Researcher: A phenylalanine on one of the target's helices offers a binder an aromatic ring to lean on, with glutamates close by. The target is methylated-DNA--[protein]-cysteine S-methyltransferase from Holospora, and the binder is a nanobody.

Target sequence: MNSVFDLNKIFLHSDKISDEGVYRQSLKASWIDTKLGPMIAISDETNLYLLEFADGKGLKRKIERLKRATKAVIIQKSTALIESVALELEFYFDRKIRQFMTPLHFLGSLFQNLVYEELMRIPYGQTRNYKAQASALGKSKAYRAVANANAANQFSIIVPCHRVINSNGALGGYSGGITRKQWLINHERCHV

Starting nanobody: QVQLVESGGGLVQAGGSLRLACIASGRTVSRLNKAWFRQAPGKEREFVAAIASSDGRTYYGESVKGRFTISRDNAKNTVYLQMNRLKPEDTAVYFCAASPLLANYLLNERYIHFWGQGTQVTVSS

Predicted complex (target, then binder):
């Protein structure tokens, strides 16, 4: 019920290897307020590692994967990069931009990253179904694996998994919830 | 509806000076980082200079360092490019560019969200 999303419990709990701490990198995490609610952004000096709704499904799992893959400590602190992402999102919600240019650091498997590349080819304001997405990857029978890759997306909105729906027109899942998925699709179609 | 409008281009003798201006209009344009690019005939577009909106930090392409100065007037949402000791090699269409991304990324045109239409600079020998 109050699965209170408390960043202090996640970020202040150091996973540092203290006897080898020289090699540990530092990532920074902060809130970004958006029209669709608060989002968590995690970045280093040059790349974004996570952008997800604060109440999004699987957020804790995504953060744990991030910590494991990077062996980084995550500190609650805003950065210039996170502020630039927030401004880019502002322009997106104001319909001033249709494309994000924020540098991204992908943690995905080879297959997942191919899925994310294909997602980014879906034009603003359009949708595809999961079968078409899988077919474009040369794996026409793997649409469930494609759907699973979409759910593991590190970068809600920027990597546009909201643009992929079921072949029957139903929305399918979305880490931020179906209501947000519909909103984003409508927002990009200029239908409100 | 971010718009970038360049002005100040023209014909100038080698060794001369020229000052370009880029007026930005639209909501929140003062928060955008700005840059100048140029494209000579038959060449790819190249980075000239960038300026950060937050602290005014500047970046320059190697071929113009020491000769060109980027500056801003935040009250007018205007960015300037002062071009001194011009050479025939500086002949190009000069483009104003803007992005919400950090100014050091604007060295690469792939990170540019908004472009002006460009202004011609011709340097005669």

How do they meet?

Modeller: Every structure and binding outcome here is computed rather than measured. Numbering is sequential along each chain, not by an antibody scheme. That phenylalanine is the target's F91, on a helical stretch with A80, L81, S84, L87, E88 and E90. Target loops add T46, K96, I97, M101, T102 and P103. The nanobody's CDR1 meets the F91 end of the helix, while CDR3 spreads over helix and loops.

Researcher: The first trial pairs T28->A in CDR1 with L102->P in CDR3. Does that raise binding?

Modeller: It does, in the prediction, and this becomes the working design. A28 still rests on the target's F91, and P102 keeps leucine's place against the target's A80 and S84. The binder's L101 trades target T102 for E88, and its Y105 stops nestling against T46. Proline may steady the loop, but neither mutation can take the credit alone.

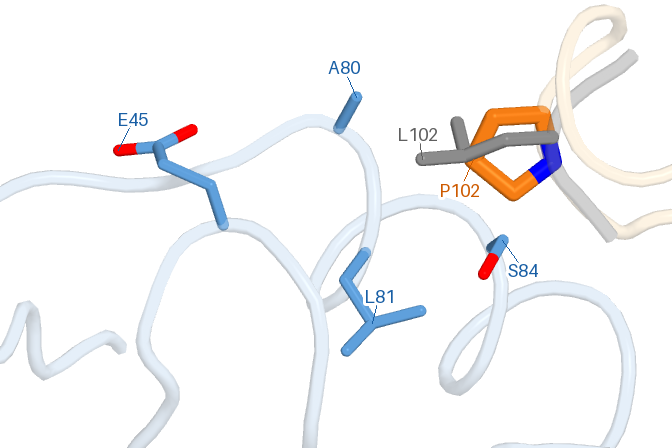
L102->P near target E45, A80, L81 and S84, with the old side chain gray, the new one orange and target residues blue. In every panel, a dashed line is a polar contact in that particular model; the text goes by what most predictions agree on, which may be fewer bonds.

Researcher: Does Y105->H, in CDR3, leave affinity intact?

Modeller: Yes, predicted affinity is about the same, and the working design keeps tyrosine. Y105 hydrogen-bonds to the target backbone at E45 and T46 and lies against P103. Histidine retains only the P103 contact, which suggests those hydrogen bonds bring little net benefit.

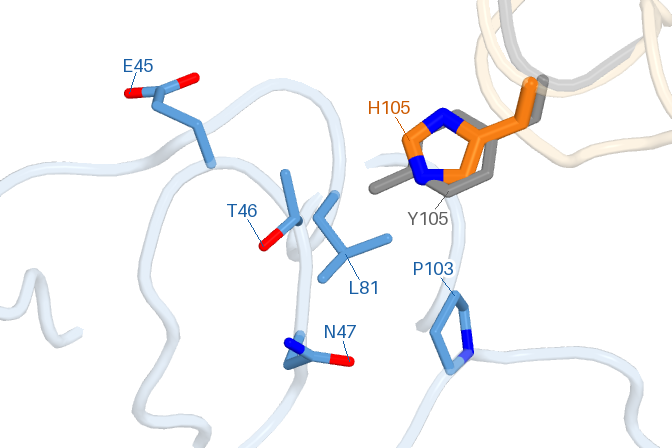
Y105->H with target E45, T46, N47, L81 and P103.

Researcher: With R31->A in CDR1, would the binder hold on more firmly?

Modeller: No, far less firmly by the prediction, so arginine stays. R31 lies along the target's L87 and forms a salt bridge with E90, using both its hydrocarbon stem and its charged tip. Alanine has neither reach nor charge. Its placement is too uncertain to describe new contacts.

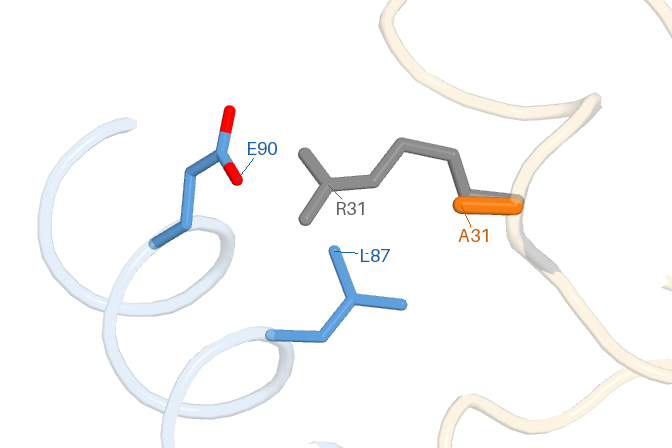
R31->A with target L87 and E90.

Researcher: Is complex formation favoured or disfavoured by L101->A in CDR3?

Modeller: Strongly disfavoured, as modelled, and the mutation is dropped. Leucine fits against the target's E88 and M101, and alanine loses both. The binder's backbone at 100 and 101 now hydrogen-bonds to target S84, while its Q1 and Y105 pick up target K96 and T46. These gains apparently cannot replace leucine's nonpolar bulk.

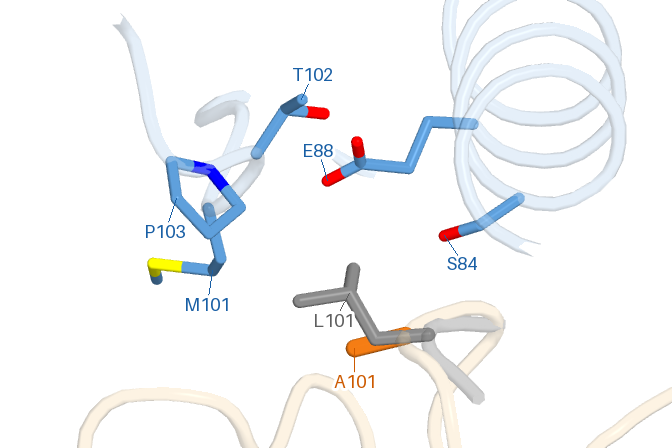
L101->A with target S84, E88, M101, T102 and P103.

Researcher: After L101->S, how well does it bind?

Modeller: Much less well, the prediction says, so leucine remains. Serine only grazes the target's S84 and M101, and the binder's H113 loses its snug fit against E88. New contacts elsewhere, including binder R27 with target D94, don't compensate. Both short replacements point to a need for a sizeable hydrophobic side chain beside the methionine.

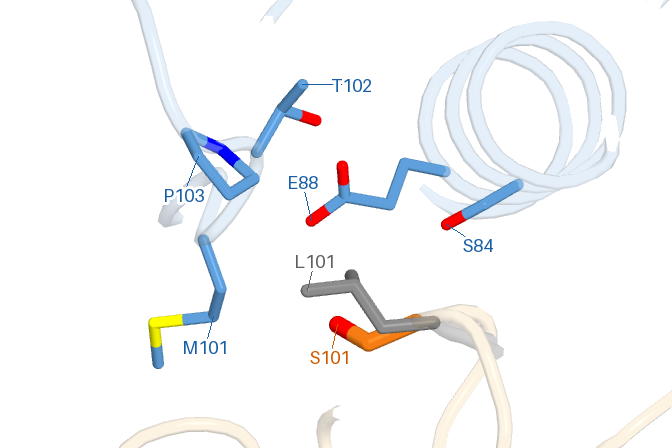
L101->S with target S84, E88, M101, T102 and P103.

Researcher: Is R31->Y bad news for binding?

Modeller: Yes, very bad news in the prediction, and it is set aside. Tyrosine is large but carries no positive charge to pair with the target's E90. As with alanine, no reliable arrangement emerges, so I infer that bulk alone cannot replace arginine's hold on L87 and E90.

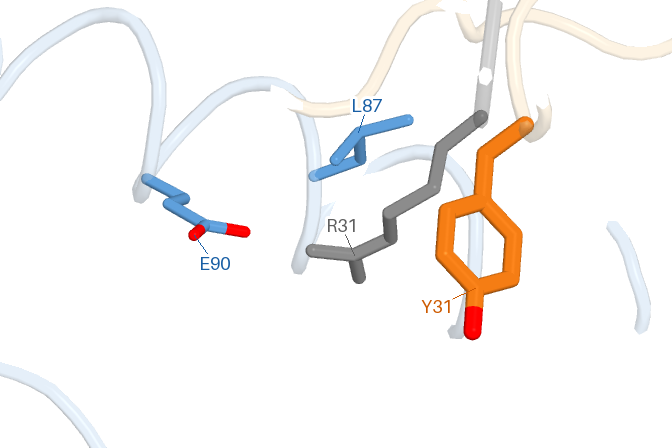
R31->Y with target L87 and E90.

Researcher: Say whether Y105->F raises binding.

Modeller: It does raise predicted binding, and F105 joins the working design. Removing the hydroxyl gives up the hydrogen bonds to the target's E45 and T46 backbone, but the ring now settles against T46 and L81 as well as P103. The binder's H113 loses some contact with E88. This patch seems to reward a nonpolar ring, since histidine also gives up those bonds but gains no packing.

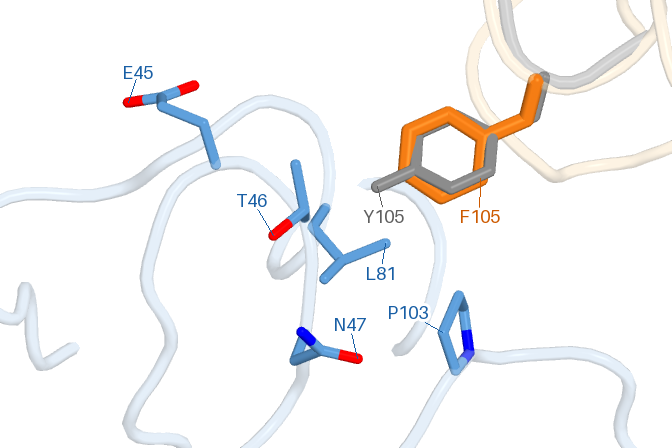
Y105->F with target E45, T46, N47, L81 and P103.

Researcher: Do R31->H in CDR1 and Y111->F in CDR3 together leave affinity intact?

Modeller: No, predicted affinity drops sharply, and neither is kept. H31 still touches the target's L87, but this shorter, mostly neutral side chain loses the E90 salt bridge. F111 lies against target M101 and P103 just as tyrosine does, and the binder's H113 regains packing with E88. The other results at 31 make the lost bridge the likelier cause, though this trial cannot separate the mutations.

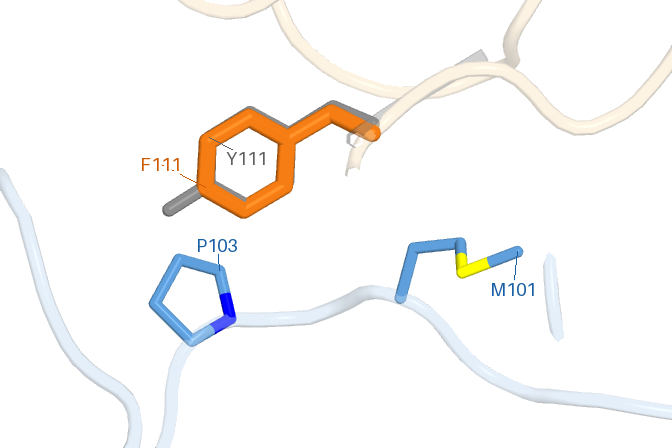
Y111->F with target M101 and P103.

Researcher: Would F114->L, at the end of CDR3, give a firmer hold?

Modeller: No, the computed hold is far weaker, so phenylalanine stays. F114 sits against the target's F91 and I97, whereas leucine merely brushes K96. Binder residues 28, 32 and 113 gain contacts, but R31 slips off target L87 and H113 off F100. Hydrophobicity alone seems insufficient; the broad ring probably supplies the right reach and shape.

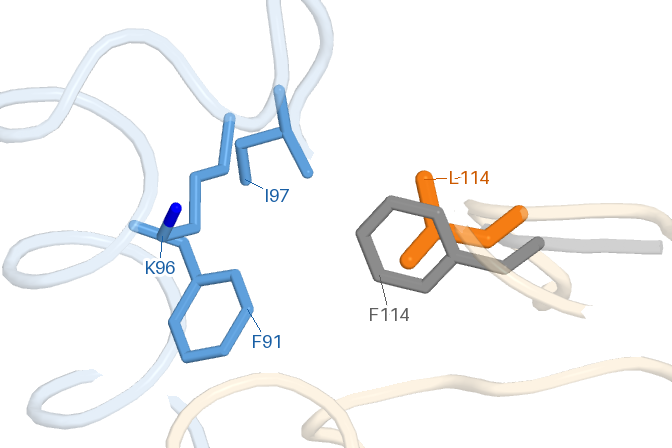
F114->L with target F91, K96 and I97.

Researcher: Does A28->G in CDR1 favour or disfavour the complex?

Modeller: It is predicted to favour it, and G28 enters the working design. Alanine rests on the target's F91, while glycine hardly reaches it, so the contacts don't explain the gain. Glycine permits backbone shapes that other residues resist, but a role for that here is a guess.

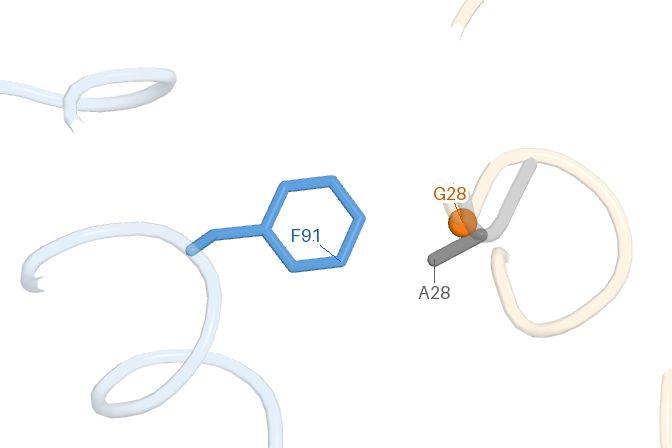
A28->G with target F91.

Researcher: After P100->N and F114->I, both in CDR3, how well does it bind?

Modeller: It is expected to bind far less well, and both are discarded. P100 normally lies against the target's L87 and E88, and F114 against F91 and I97. The variant has no trustworthy placement. Asparagine replaces a rigid nonpolar ring with a polar group, and isoleucine removes the aromatic ring. That second loss could be enough, so the cost of N100 is unknown.

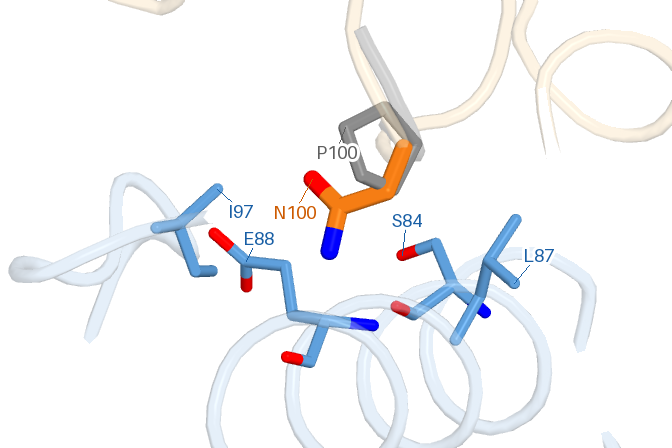
P100->N, with the variant laid onto the earlier design's pose, near target S84, L87, E88 and I97.

Researcher: Is I112->V in CDR3 bad news?

Modeller: Neither good nor bad for predicted binding, so the working design keeps isoleucine. Both side chains only skim the target's M101, which may be why trimming a carbon matters little. The binder's neighbouring H113 gains packing with target E88 and a hydrogen bond to the Q99 backbone, without evident benefit.

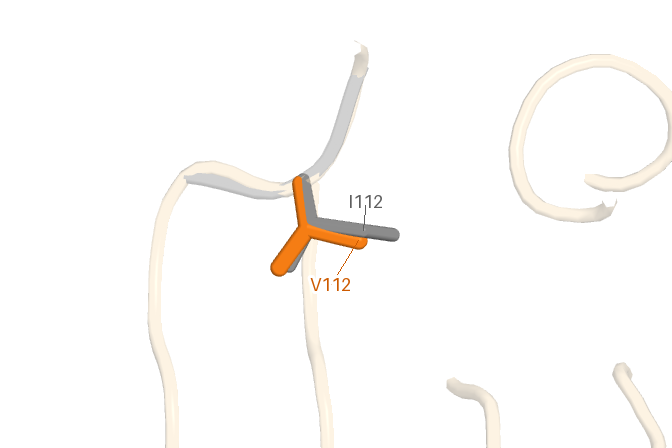
I112->V, with no target residue close enough to be drawn.

Researcher: Does F114->V raise binding?

Modeller: It doesn't; it lowers predicted binding greatly and is not carried forward. Short, branched valine loses the target's F91 and I97 and finds no lasting contact of its own. The binder's H113 moves against E88, but that doesn't rescue it. Together with leucine, this argues for an aromatic ring at 114.

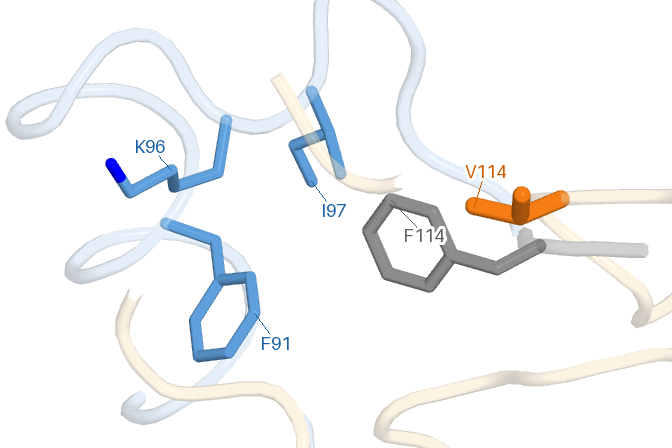
F114->V with target F91, K96 and I97.

Researcher: Does affinity survive P102->F with I112->L, both in CDR3?

Modeller: No, modelled affinity falls steeply, and the working design is unchanged. Proline by now fits against the target's A80, L81 and S84. Phenylalanine packs only with A80, though its backbone hydrogen-bonds to S84. The binder's L101 loses target E88 while H113 gains it, and L112 remains at the fringe of M101. I suspect a poor fit of the large ring against the helix, but the mutations aren't separated.

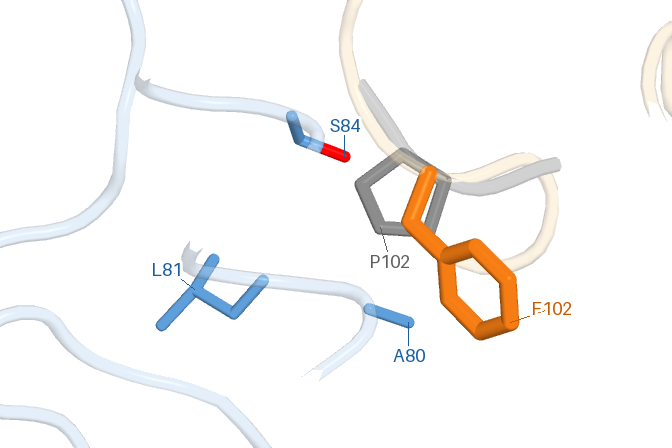
P102->F with target A80, L81 and S84.

Researcher: With N108->D in CDR3, would it hold on more firmly?

Modeller: No, about as firmly in the prediction, and asparagine stays. Neither residue makes a persistent contact with the target, so the added negative charge presumably has little to attract or repel.

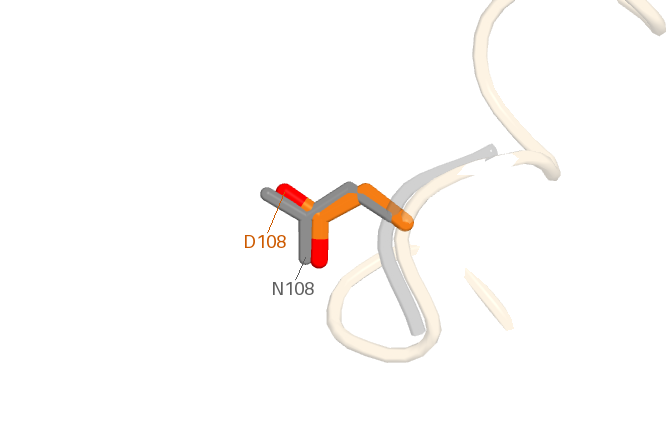
N108->D, with no target residue near enough to be drawn.

Researcher: Is complex formation favoured or disfavoured by G28->D in CDR1?

Modeller: Neither; it is predicted to be about unchanged, and glycine is retained. Aspartate restores contact with the target's F91 but puts a negative charge near the target's D94. Those effects may cancel. The result also shows that smallness alone is no rule for this position.

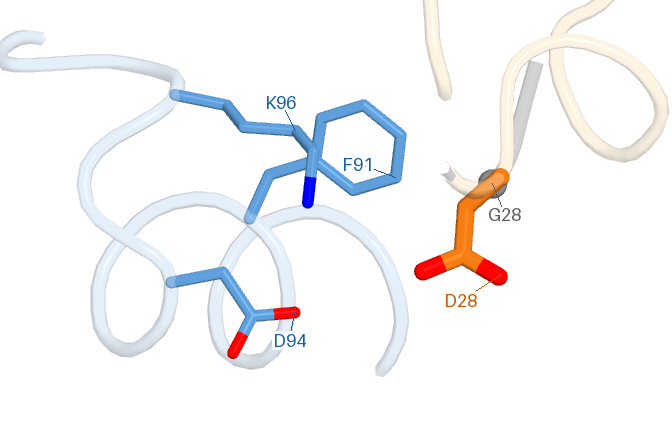
G28->D with target F91, D94 and K96.

Researcher: After P102->T, how well does it bind?

Modeller: Less well, by the prediction, so proline stays. Threonine keeps the target's A80 but loses L81 and S84, although the binder's H113 gains packing with E88. With only one mutation here, the loss supports proline's value, probably through its compact fit and constrained backbone.

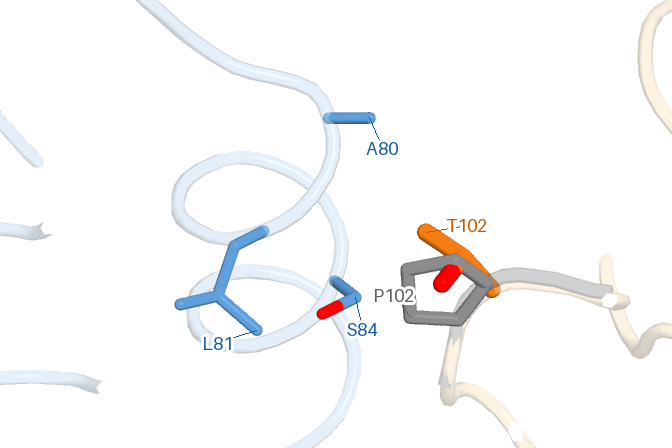
P102->T with target A80, L81 and S84.

Researcher: Which design is best overall?

Modeller: The one carrying T28->G, L102->P and Y105->F relative to the start. It is predicted to bind far better than the starting nanobody, and its modelled interface is confident.

Final sequence: QVQLVESGGGLVQAGGSLRLACIASGRGVSRLNKAWFRQAPGKEREFVAAIASSDGRTYYGESVKGRFTISRDNAKNTVYLQMNRLKPEDTAVYFCAASPLPANFLLNERYIHFWGQGTQVTVSS

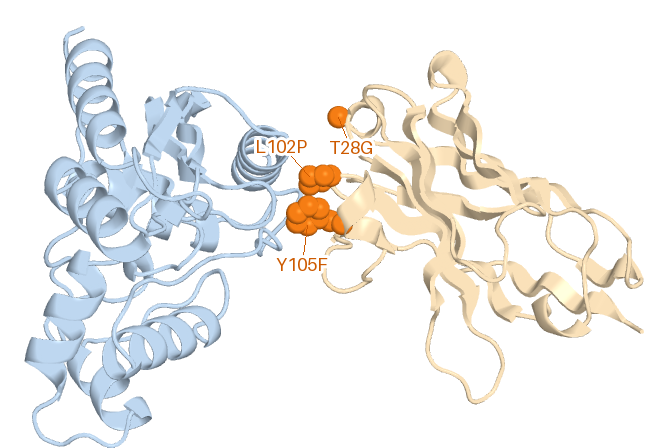
The whole final complex, with the target pale blue, the binder pale orange and side chains that differ from the start as orange spheres.

Researcher: So what does this target want from a binder?

Modeller: The predictions favour a largely nonpolar CDR3 surface with a charged anchor in CDR1. That means arginine at binder position 31 for the target's L87 and E90, leucine at 101 against E88 and M101, and phenylalanine at 114 against F91 and I97. They also favour proline at 102 against A80, L81 and S84, and phenylalanine at 105 against T46, L81 and P103.

The binder's V2, L32, P100, Y111 and H113 complete the interface, with H113 hydrogen-bonding to target E88, but none is tested alone. Glycine and aspartate do about equally well at 28, and the conservative single mutations at 108 and 112 change little.

The predictions argue against removing the positive charge at 31, shrinking 101, replacing the ring at 114 with an aliphatic side chain, or giving up proline at 102. In these models, extra hydrogen bonds do not make up for lost packing at 101 or 102.